The target is the Fe-S cluster assembly protein HesB from Microbispora.

Target sequence: MLTLTDRAVQAIRDLMVGEYLPKRAGLRISALPGEAAGLEFSLVSAPSPGDEVLDRSDVRVFLEPEAAGLLRDRTLDVHTGPGGRPTFQFTPES

Starting nanobody, numbered sequentially along the chain: QVQLVESGGGLVQAGGSLRLSCAASGRTSSIKVMGWFRQAPGKEREFVAAIRTIDGSTYYADSVKGRFTISRDNAKNTVYLQMNSLKPEDTAVYYCAASHLMISLIPREEFYQYWGQGTQVTVSS

The predicted pose of the binder on its target:
Amino acid sequence: MLTLTDRAVQAIRDLMVGEYLPKRAGLRISALPGEAAGLEFSLVSAPSPGDEVLDRSDVRVFLEPEAAGLLRDRTLDVHTGPGGRPTFQFTPES
Amino acid sequence: QVQLVESGGGLVQAGGSLRLSCAASGRTSSIKVMGWFRQAPGKEREFVAAIRTIDGSTYYADSVKGRFTISRDNAKNTVYLQMNSLKPEDTAVYYCAASHLMISLIPREEFYQYWGQGTQVTVSS
């Protein structure tokens, strides 16, 4: 199961501010068609049928089944690089 | 690793044009989105334009639509920002950025992993 750090939860919360999204909305992670281990990120109003749902307080992450398999035992974190730019990152890196 | 190098910045009169370039090197086959952000002194960094590598879709901030055009040379892993009808409010450091993630959240800087050093654009009135 994908793990979310506190930094990732806060960054997802910040992404959703001002988006006029319904209560069930969240960050969706899905597999890219035709690209092995490729992932796509989007904000969606609700999970799709069959999505794995990760709930953390007021933040939700939805995993398409194929993406859930790719992200098993991974952690979604936020990395702060030189210059203070926060960026989403999976650990351990693939 | 991906490295991004911007060029083409400079001083230009209002109403003029500049073309920025951003050359990507390293593991460039993993890049899914390339684009431009800018930051004026004392202001937050803002999205300017981006292009997706898979289908060539382009995205623009409202403040630059109709004046700026982003394009990509796939063979050279280079993106260009053609800036026309420049205004003093376009004065900023322009940063090239790239993401290895296919994203629907194009204006969100949190999804861009690679950043250039920036190139100064100054538009005099």

All structures and effects on binding described here are computed predictions, with no laboratory measurement behind them.

## Candidate 1

Q: What does Glu110Val, in the binder's CDR3, do to the starting design?

A: It ranks higher and becomes the incumbent, the best design so far. The start has no reliable pose. Now Val110 rests against target Thr87 and Phe88 and hydrogen-bonds to both through its backbone. Valine is nonpolar and favors extended backbones, which probably suits pairing with this target strand.

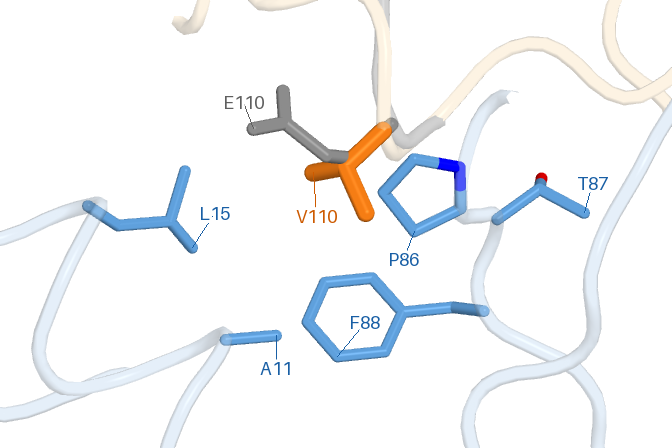
Glu110Val near target Thr87 and Phe88, with the old side chain gray, the new one orange and target residues blue. Dashes in these pictures mark polar contacts in a single prediction; a bond that most other predictions lack is treated as absent in the text.

## Candidate 2

Q: How does the incumbent take Val110Thr with Gln113Ile in CDR3?

A: The candidate ranks far lower and cannot be placed with confidence. Threonine puts a hydroxyl where valine met target Phe88, and isoleucine cannot make Gln113's side-chain hydrogen bond to target Thr87. Either could be responsible.

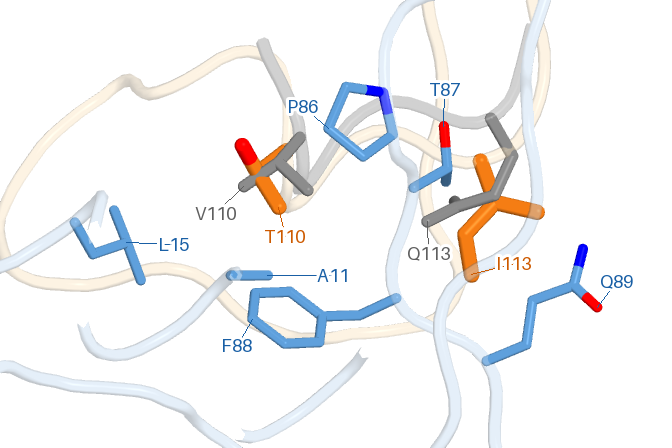
Val110Thr and Gln113Ile with target Thr87 and Phe88.

## Candidate 3

Q: What follows from Tyr112Arg in CDR3?

A: A far lower rank, with an uncertain pose. Tyr112 bonded to target Thr87 through its backbone, which arginine could also do, so that contact does not explain the drop. The ring may help shape the loop.

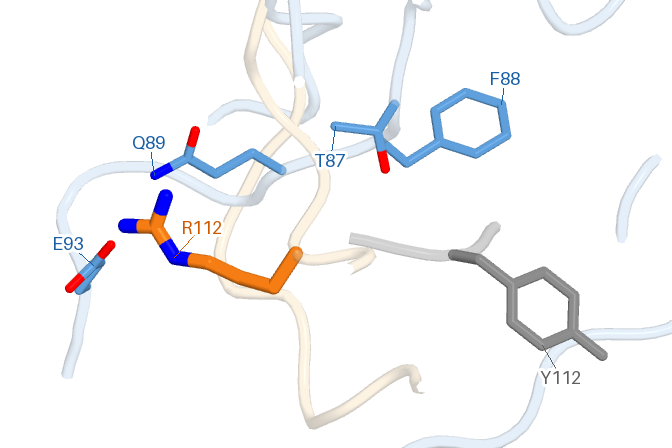
Tyr112Arg, laid onto the earlier pose, with target Thr87 and Phe88.

## Candidate 4

Q: How do the CDR3 mutations Ile103Leu and Tyr112Val fare?

A: They rank far lower, and no dependable pose emerges. Ile103 only grazed target Phe41, while Tyr112 held the backbone bond to target Thr87. Losing the ring again is a plausible cause, though the two mutations are not separated.

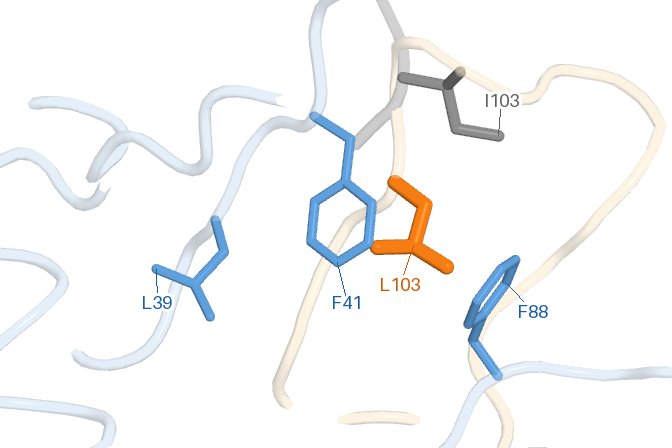
Ile103Leu with target Leu39, Phe41 and Phe88.

## Candidate 5

Q: What about Gln113Val alone?

A: This ranks lower, leaving the binder's placement in doubt. Glutamine hydrogen-bonded to target Thr87, and valine has no polar group to offer. Together with the earlier isoleucine, this suggests a polar side chain suits position 113.

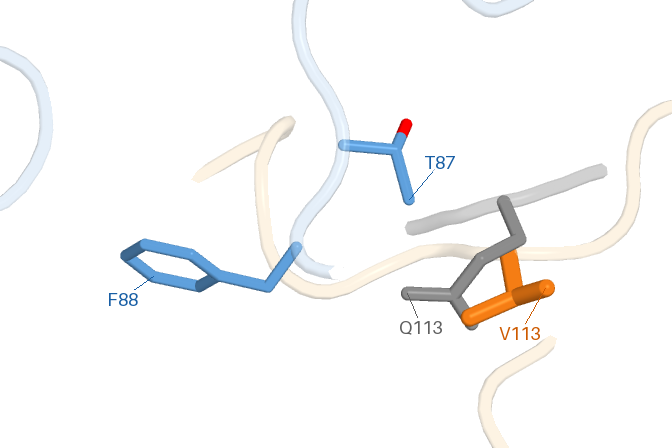
Gln113Val with target Thr87 and Phe88.

## Candidate 6

Q: Where do Leu101Pro and Tyr112His, both in CDR3, leave the design?

A: It ranks far lower, without a trustworthy pose. Leu101 lay against target Phe41, and proline shortens that reach while constraining the backbone. Histidine puts a smaller, more polar ring at the position bonded to target Thr87. Both may contribute.

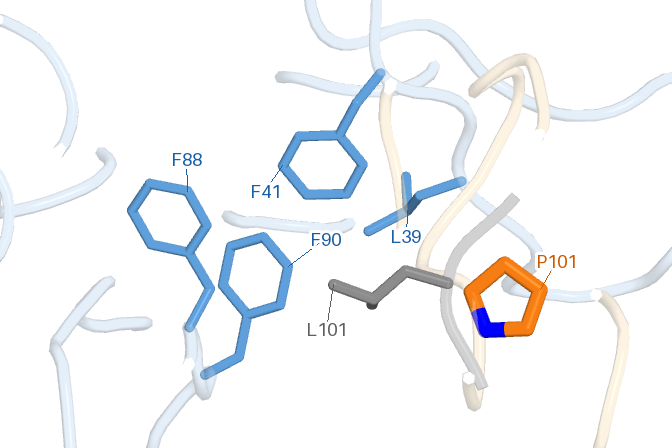
Leu101Pro, laid onto the earlier pose, with target Phe41, Phe88 and Phe90.

## Candidate 7

Q: What happens when CDR3 is trimmed by Ile106Val and Val110Ala?

A: The pair ranks lower, and the docking becomes uncertain. Ile106 covered target Phe41, Ser42 and Leu43, while Val110 covered Thr87 and Phe88. Smaller side chains offer less nonpolar surface to both strands, but neither mutation is tested alone.

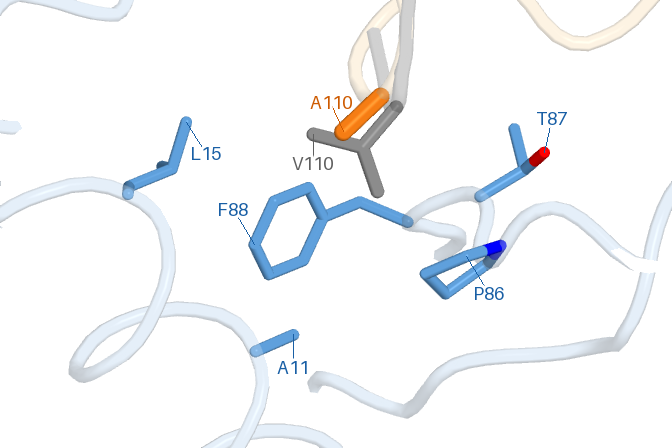
Val110Ala with target Leu15, Thr87 and Phe88.

## Candidate 8

Q: How does CDR3 respond to Ser104Arg with Arg108Met?

A: The candidate ranks lower and has no settled pose. Ser104 hydrogen-bonded to target Glu40 and paired with the Phe41 backbone. Arg108 touched target Leu15 and formed a salt bridge with Glu19. Methionine cannot keep that bridge, and arginine may crowd serine's place.

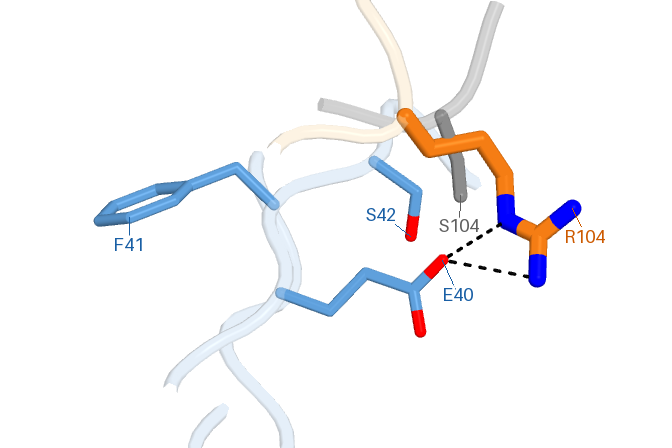
Ser104Arg with target Glu40, Phe41 and Ser42.

## Candidate 9

Q: What comes of Leu101Ile with Tyr112Leu?

A: They rank far lower, with the pose unresolved. Isoleucine reshapes the side chain that met target Phe41, and leucine removes the ring at the position bonded to Thr87. Only arginine was tested alone at 112, but every replacement so far lacks a six-membered ring and accompanies a large drop.

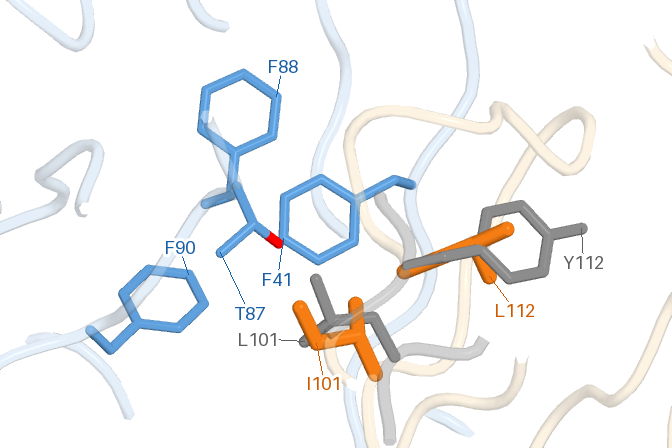
Leu101Ile and Tyr112Leu, laid onto the earlier pose, with target Phe41, Thr87, Phe88 and Phe90.

## Candidate 10

Q: What is the effect of Leu101Phe?

A: It ranks far higher and is the new incumbent. Leucine reached only target Phe41, whereas phenylalanine also reaches Phe90, probably fitting this aromatic patch more fully. Binder Lys32 gains contact with target Leu32, and binder Gln113 with target Thr87. The gain comes despite lost salt bridges from binder Arg52 and Glu109 to target Glu40 and Arg85, respectively.

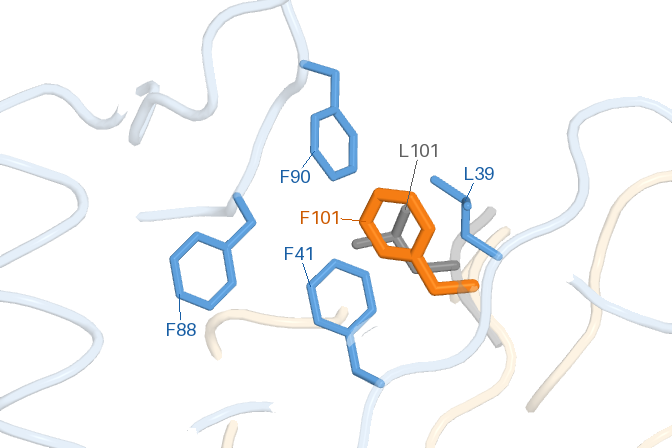
Leu101Phe with target Phe41, Phe88 and Phe90.

## Candidate 11

Q: Does Met102Arg in CDR3 change the ranking?

A: It ranks about level, so the incumbent stays. Like methionine, arginine lies against target Leu32 and Glu40 and pairs with the backbone of Leu39 and Phe41. An added salt bridge to Glu40 brings no clear benefit, hinting that the backbone matters most here.

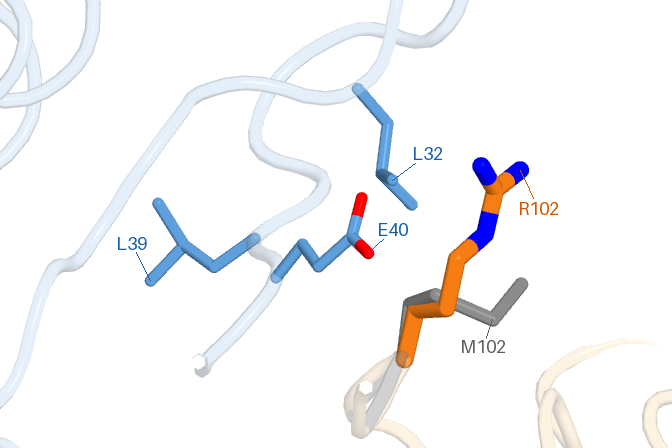
Met102Arg with target Leu32, Leu39 and Glu40.

## Candidate 12

Q: How does Ile54Arg in CDR2 fare with Met102Gly?

A: The pair ranks higher, and both mutations carry forward. Ile54 had no consistent contact, but arginine reaches the backbone of target Pro33. Gly102 gives up the packing on target Leu32 and Glu40 yet keeps both backbone pairings. Binder Arg52 regains its bridge to Glu40, and Phe101 adds target Phe88. Glycine may make room, though credit cannot be divided.

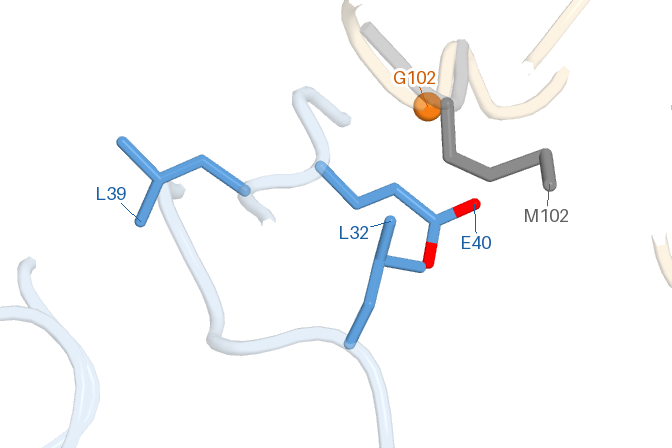
Met102Gly with target Leu32, Leu39 and Glu40.

## Candidate 13

Q: What do Arg54Thr and Phe101Leu do?

A: Together they rank far lower. Thr54 loses the bond to target Pro33, and Leu101 keeps only Phe41 of the target trio Phe41, Phe88 and Phe90. Given candidate 10, the missing ring likely explains much of the fall.

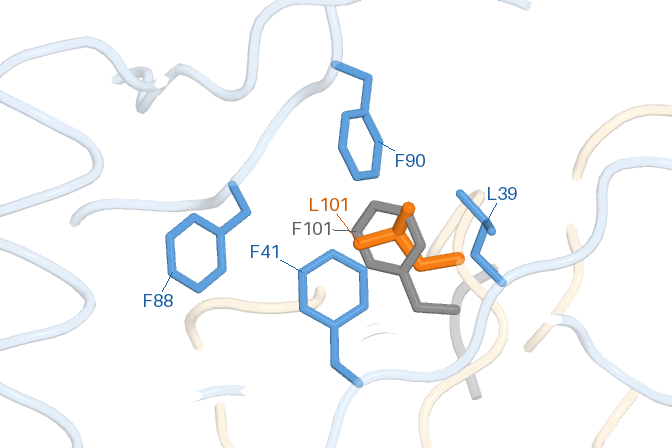
Phe101Leu with target Phe41, Phe88 and Phe90.

## Candidate 14

Q: What is the outcome of Ile106Tyr with Tyr112Phe in CDR3?

A: This candidate ranks higher and takes over as incumbent. Tyr106 makes no lasting contact, giving up isoleucine's hold on target Phe41, Ser42 and Leu43. Binder Leu105 now meets Phe41 and Leu43, and Ser104 gains a hydrogen bond to target Glu40, suggesting the loop resettles. Phe112 keeps the ring and the backbone bond to target Thr87, so the hydroxyl seems dispensable. Which mutation helps is unresolved.

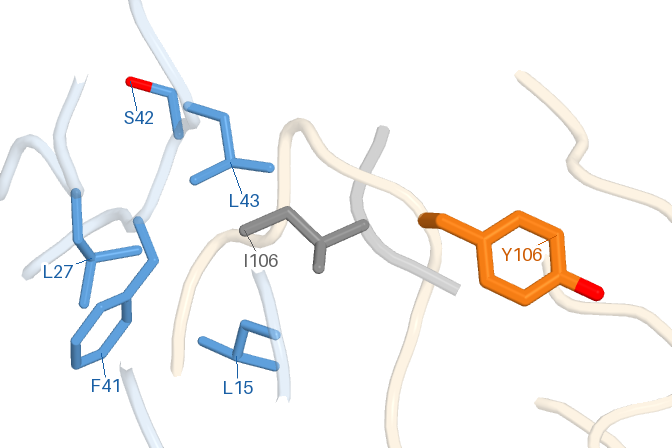
Ile106Tyr with target Phe41, Ser42 and Leu43.

## Candidate 15

Q: How do Ser104Ile and Arg108Lys compare with the incumbent?

A: They rank lower. Ile104 retains backbone pairing with target Phe41 and touches Glu40 and Ser42, but loses the hydrogen bond to Glu40. Lys108 still meets target Leu15 but, despite its charge, does not bridge to Glu19. Either lost polar contact could matter.

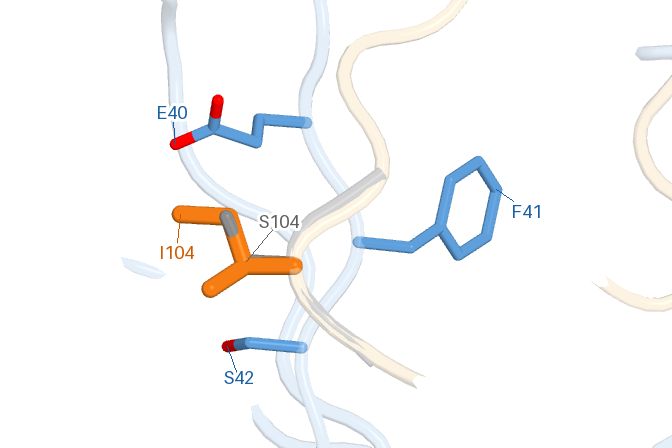
Ser104Ile with target Glu40, Phe41 and Ser42.

## Candidate 16

Q: What results from Lys32Tyr in the binder's CDR1 with Arg108Phe?

A: The rank is essentially unchanged, and neither is kept. Tyrosine trades lysine's salt bridge to target Glu35 for a hydrogen bond, still touches target Leu32 and adds Gly38. Phe108 keeps target Leu15 but loses Glu19. Binder Arg54 picks up target Pro33, and Leu105 picks up Ser42. Both bridges seem replaceable, although gains may mask losses.

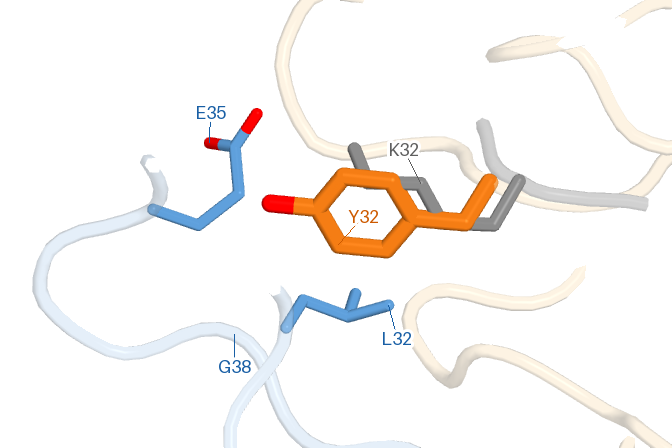
Binder Lys32Tyr with target Leu32, Glu35 and Gly38.

## Candidate 17

Q: Does Phe101Tyr make a difference?

A: It roughly ties with the incumbent, which stays. Both rings contact target Phe41 and Phe90, so the hydroxyl appears tolerated. Binder Arg108 loses its bridge to target Glu19, another sign that this bridge is secondary.

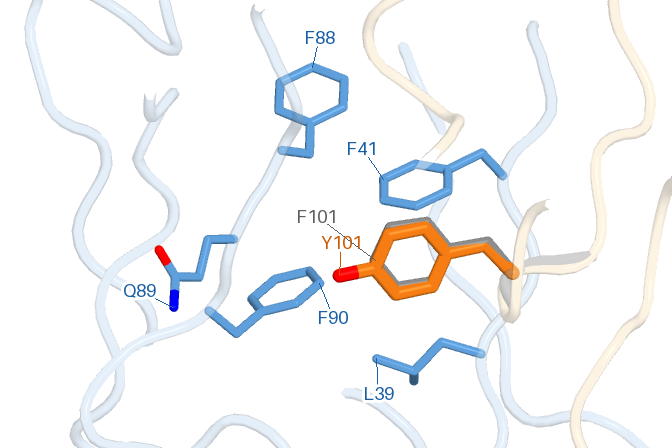
Phe101Tyr with target Phe41, Phe88 and Phe90.

## Candidate 18

Q: Where does the CDR3 pair Pro107Tyr and Val110Glu land?

A: It ranks far lower. Pro107 had no regular contact, and tyrosine merely brushes target Glu19. Glu110 still pairs with target Phe88, but its packing shifts from Thr87 to Pro86. Elsewhere, binder Arg52 loses target Glu40, and binder Arg45 leaves target Arg85. A charge beside Phe88 is probably costly, in line with candidate 1, though losing proline may also loosen the loop.

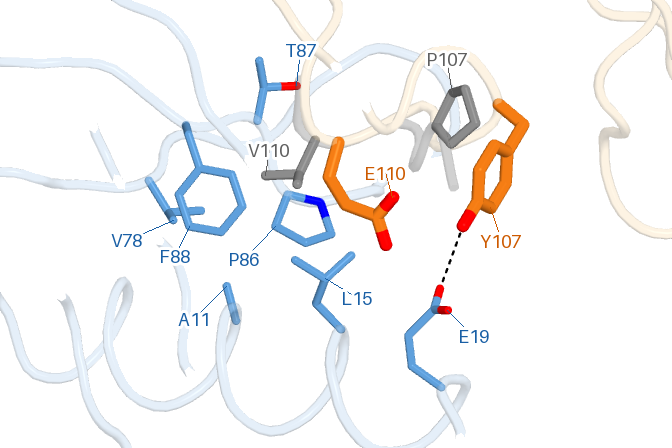
Val110Glu and Pro107Tyr with target Glu19, Pro86, Thr87 and Phe88.

## Candidate 19

Q: How does Phe101Trp with Val110Ser perform?

A: The combination ranks lower. Tryptophan adds target Phe88 to Phe41 and Phe90. Ser110 stays paired with Phe88 but no longer rests on target Thr87, and binder Phe112 loses its bond to Thr87. A weaker hold on that strand may be the cause, so tryptophan's own effect remains unknown.

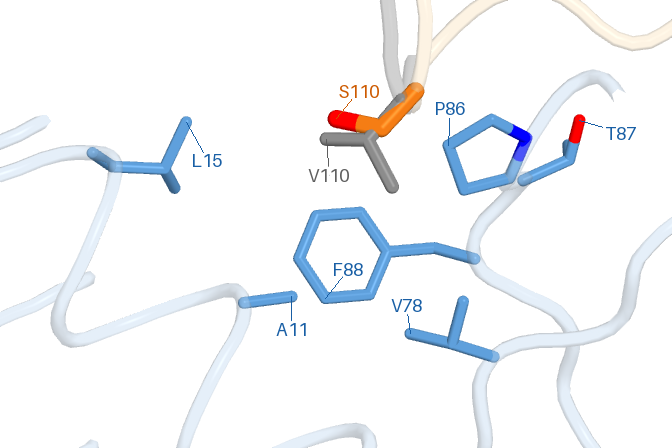
Val110Ser with target Leu15, Thr87 and Phe88.

## What the predictions favor

The best design overall is candidate 14, which carries Ile54Arg, Leu101Phe, Met102Gly, Ile106Tyr, Glu110Val and Tyr112Phe. It ranks far higher than the start and has a confidently predicted interface.

Final sequence: QVQLVESGGGLVQAGGSLRLSCAASGRTSSIKVMGWFRQAPGKEREFVAAIRTRDGSTYYADSVKGRFTISRDNAKNTVYLQMNSLKPEDTAVYYCAASHFGISLYPREVFFQYWGQGTQVTVSS

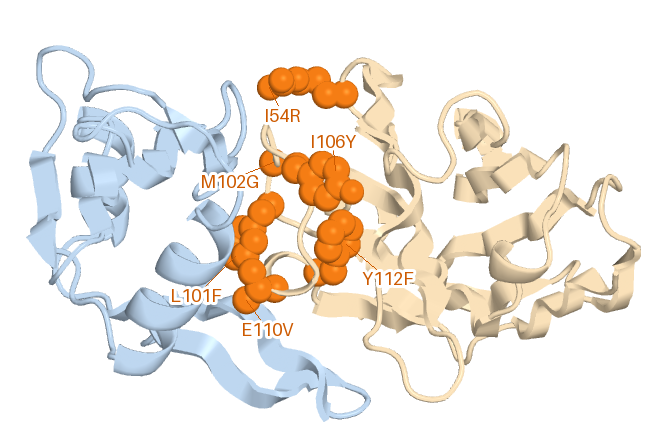
The final complex, with the target pale blue, the binder pale orange and side chains that differ from the start as orange spheres.

The predictions favor a CDR3 that pairs with two target strands and covers the nonpolar surface around them. Binder positions 102 and 104 bond to the backbone of target Leu39 and Phe41, while 110 and 112 bond to Phe88 and Thr87. The clearest side-chain preferences are phenylalanine or tyrosine at 101, against target Phe41 and Phe90, and valine at 110. Binder Leu105 and Phe111 extend the cover to target Leu43 and Leu15.

Position 112 appears to need phenylalanine or tyrosine, while 102 accepts even glycine. Serine at 104 and arginines at 52 and 54 complement target Glu40 in the final model, though an extra salt bridge alone brings no clear gain.

The predictions argue against aliphatic residues at 101, charge at 110 and valine in place of Gln113. On weaker evidence from paired mutations, they also disfavor small or polar residues at 110 and bulky ones at 104.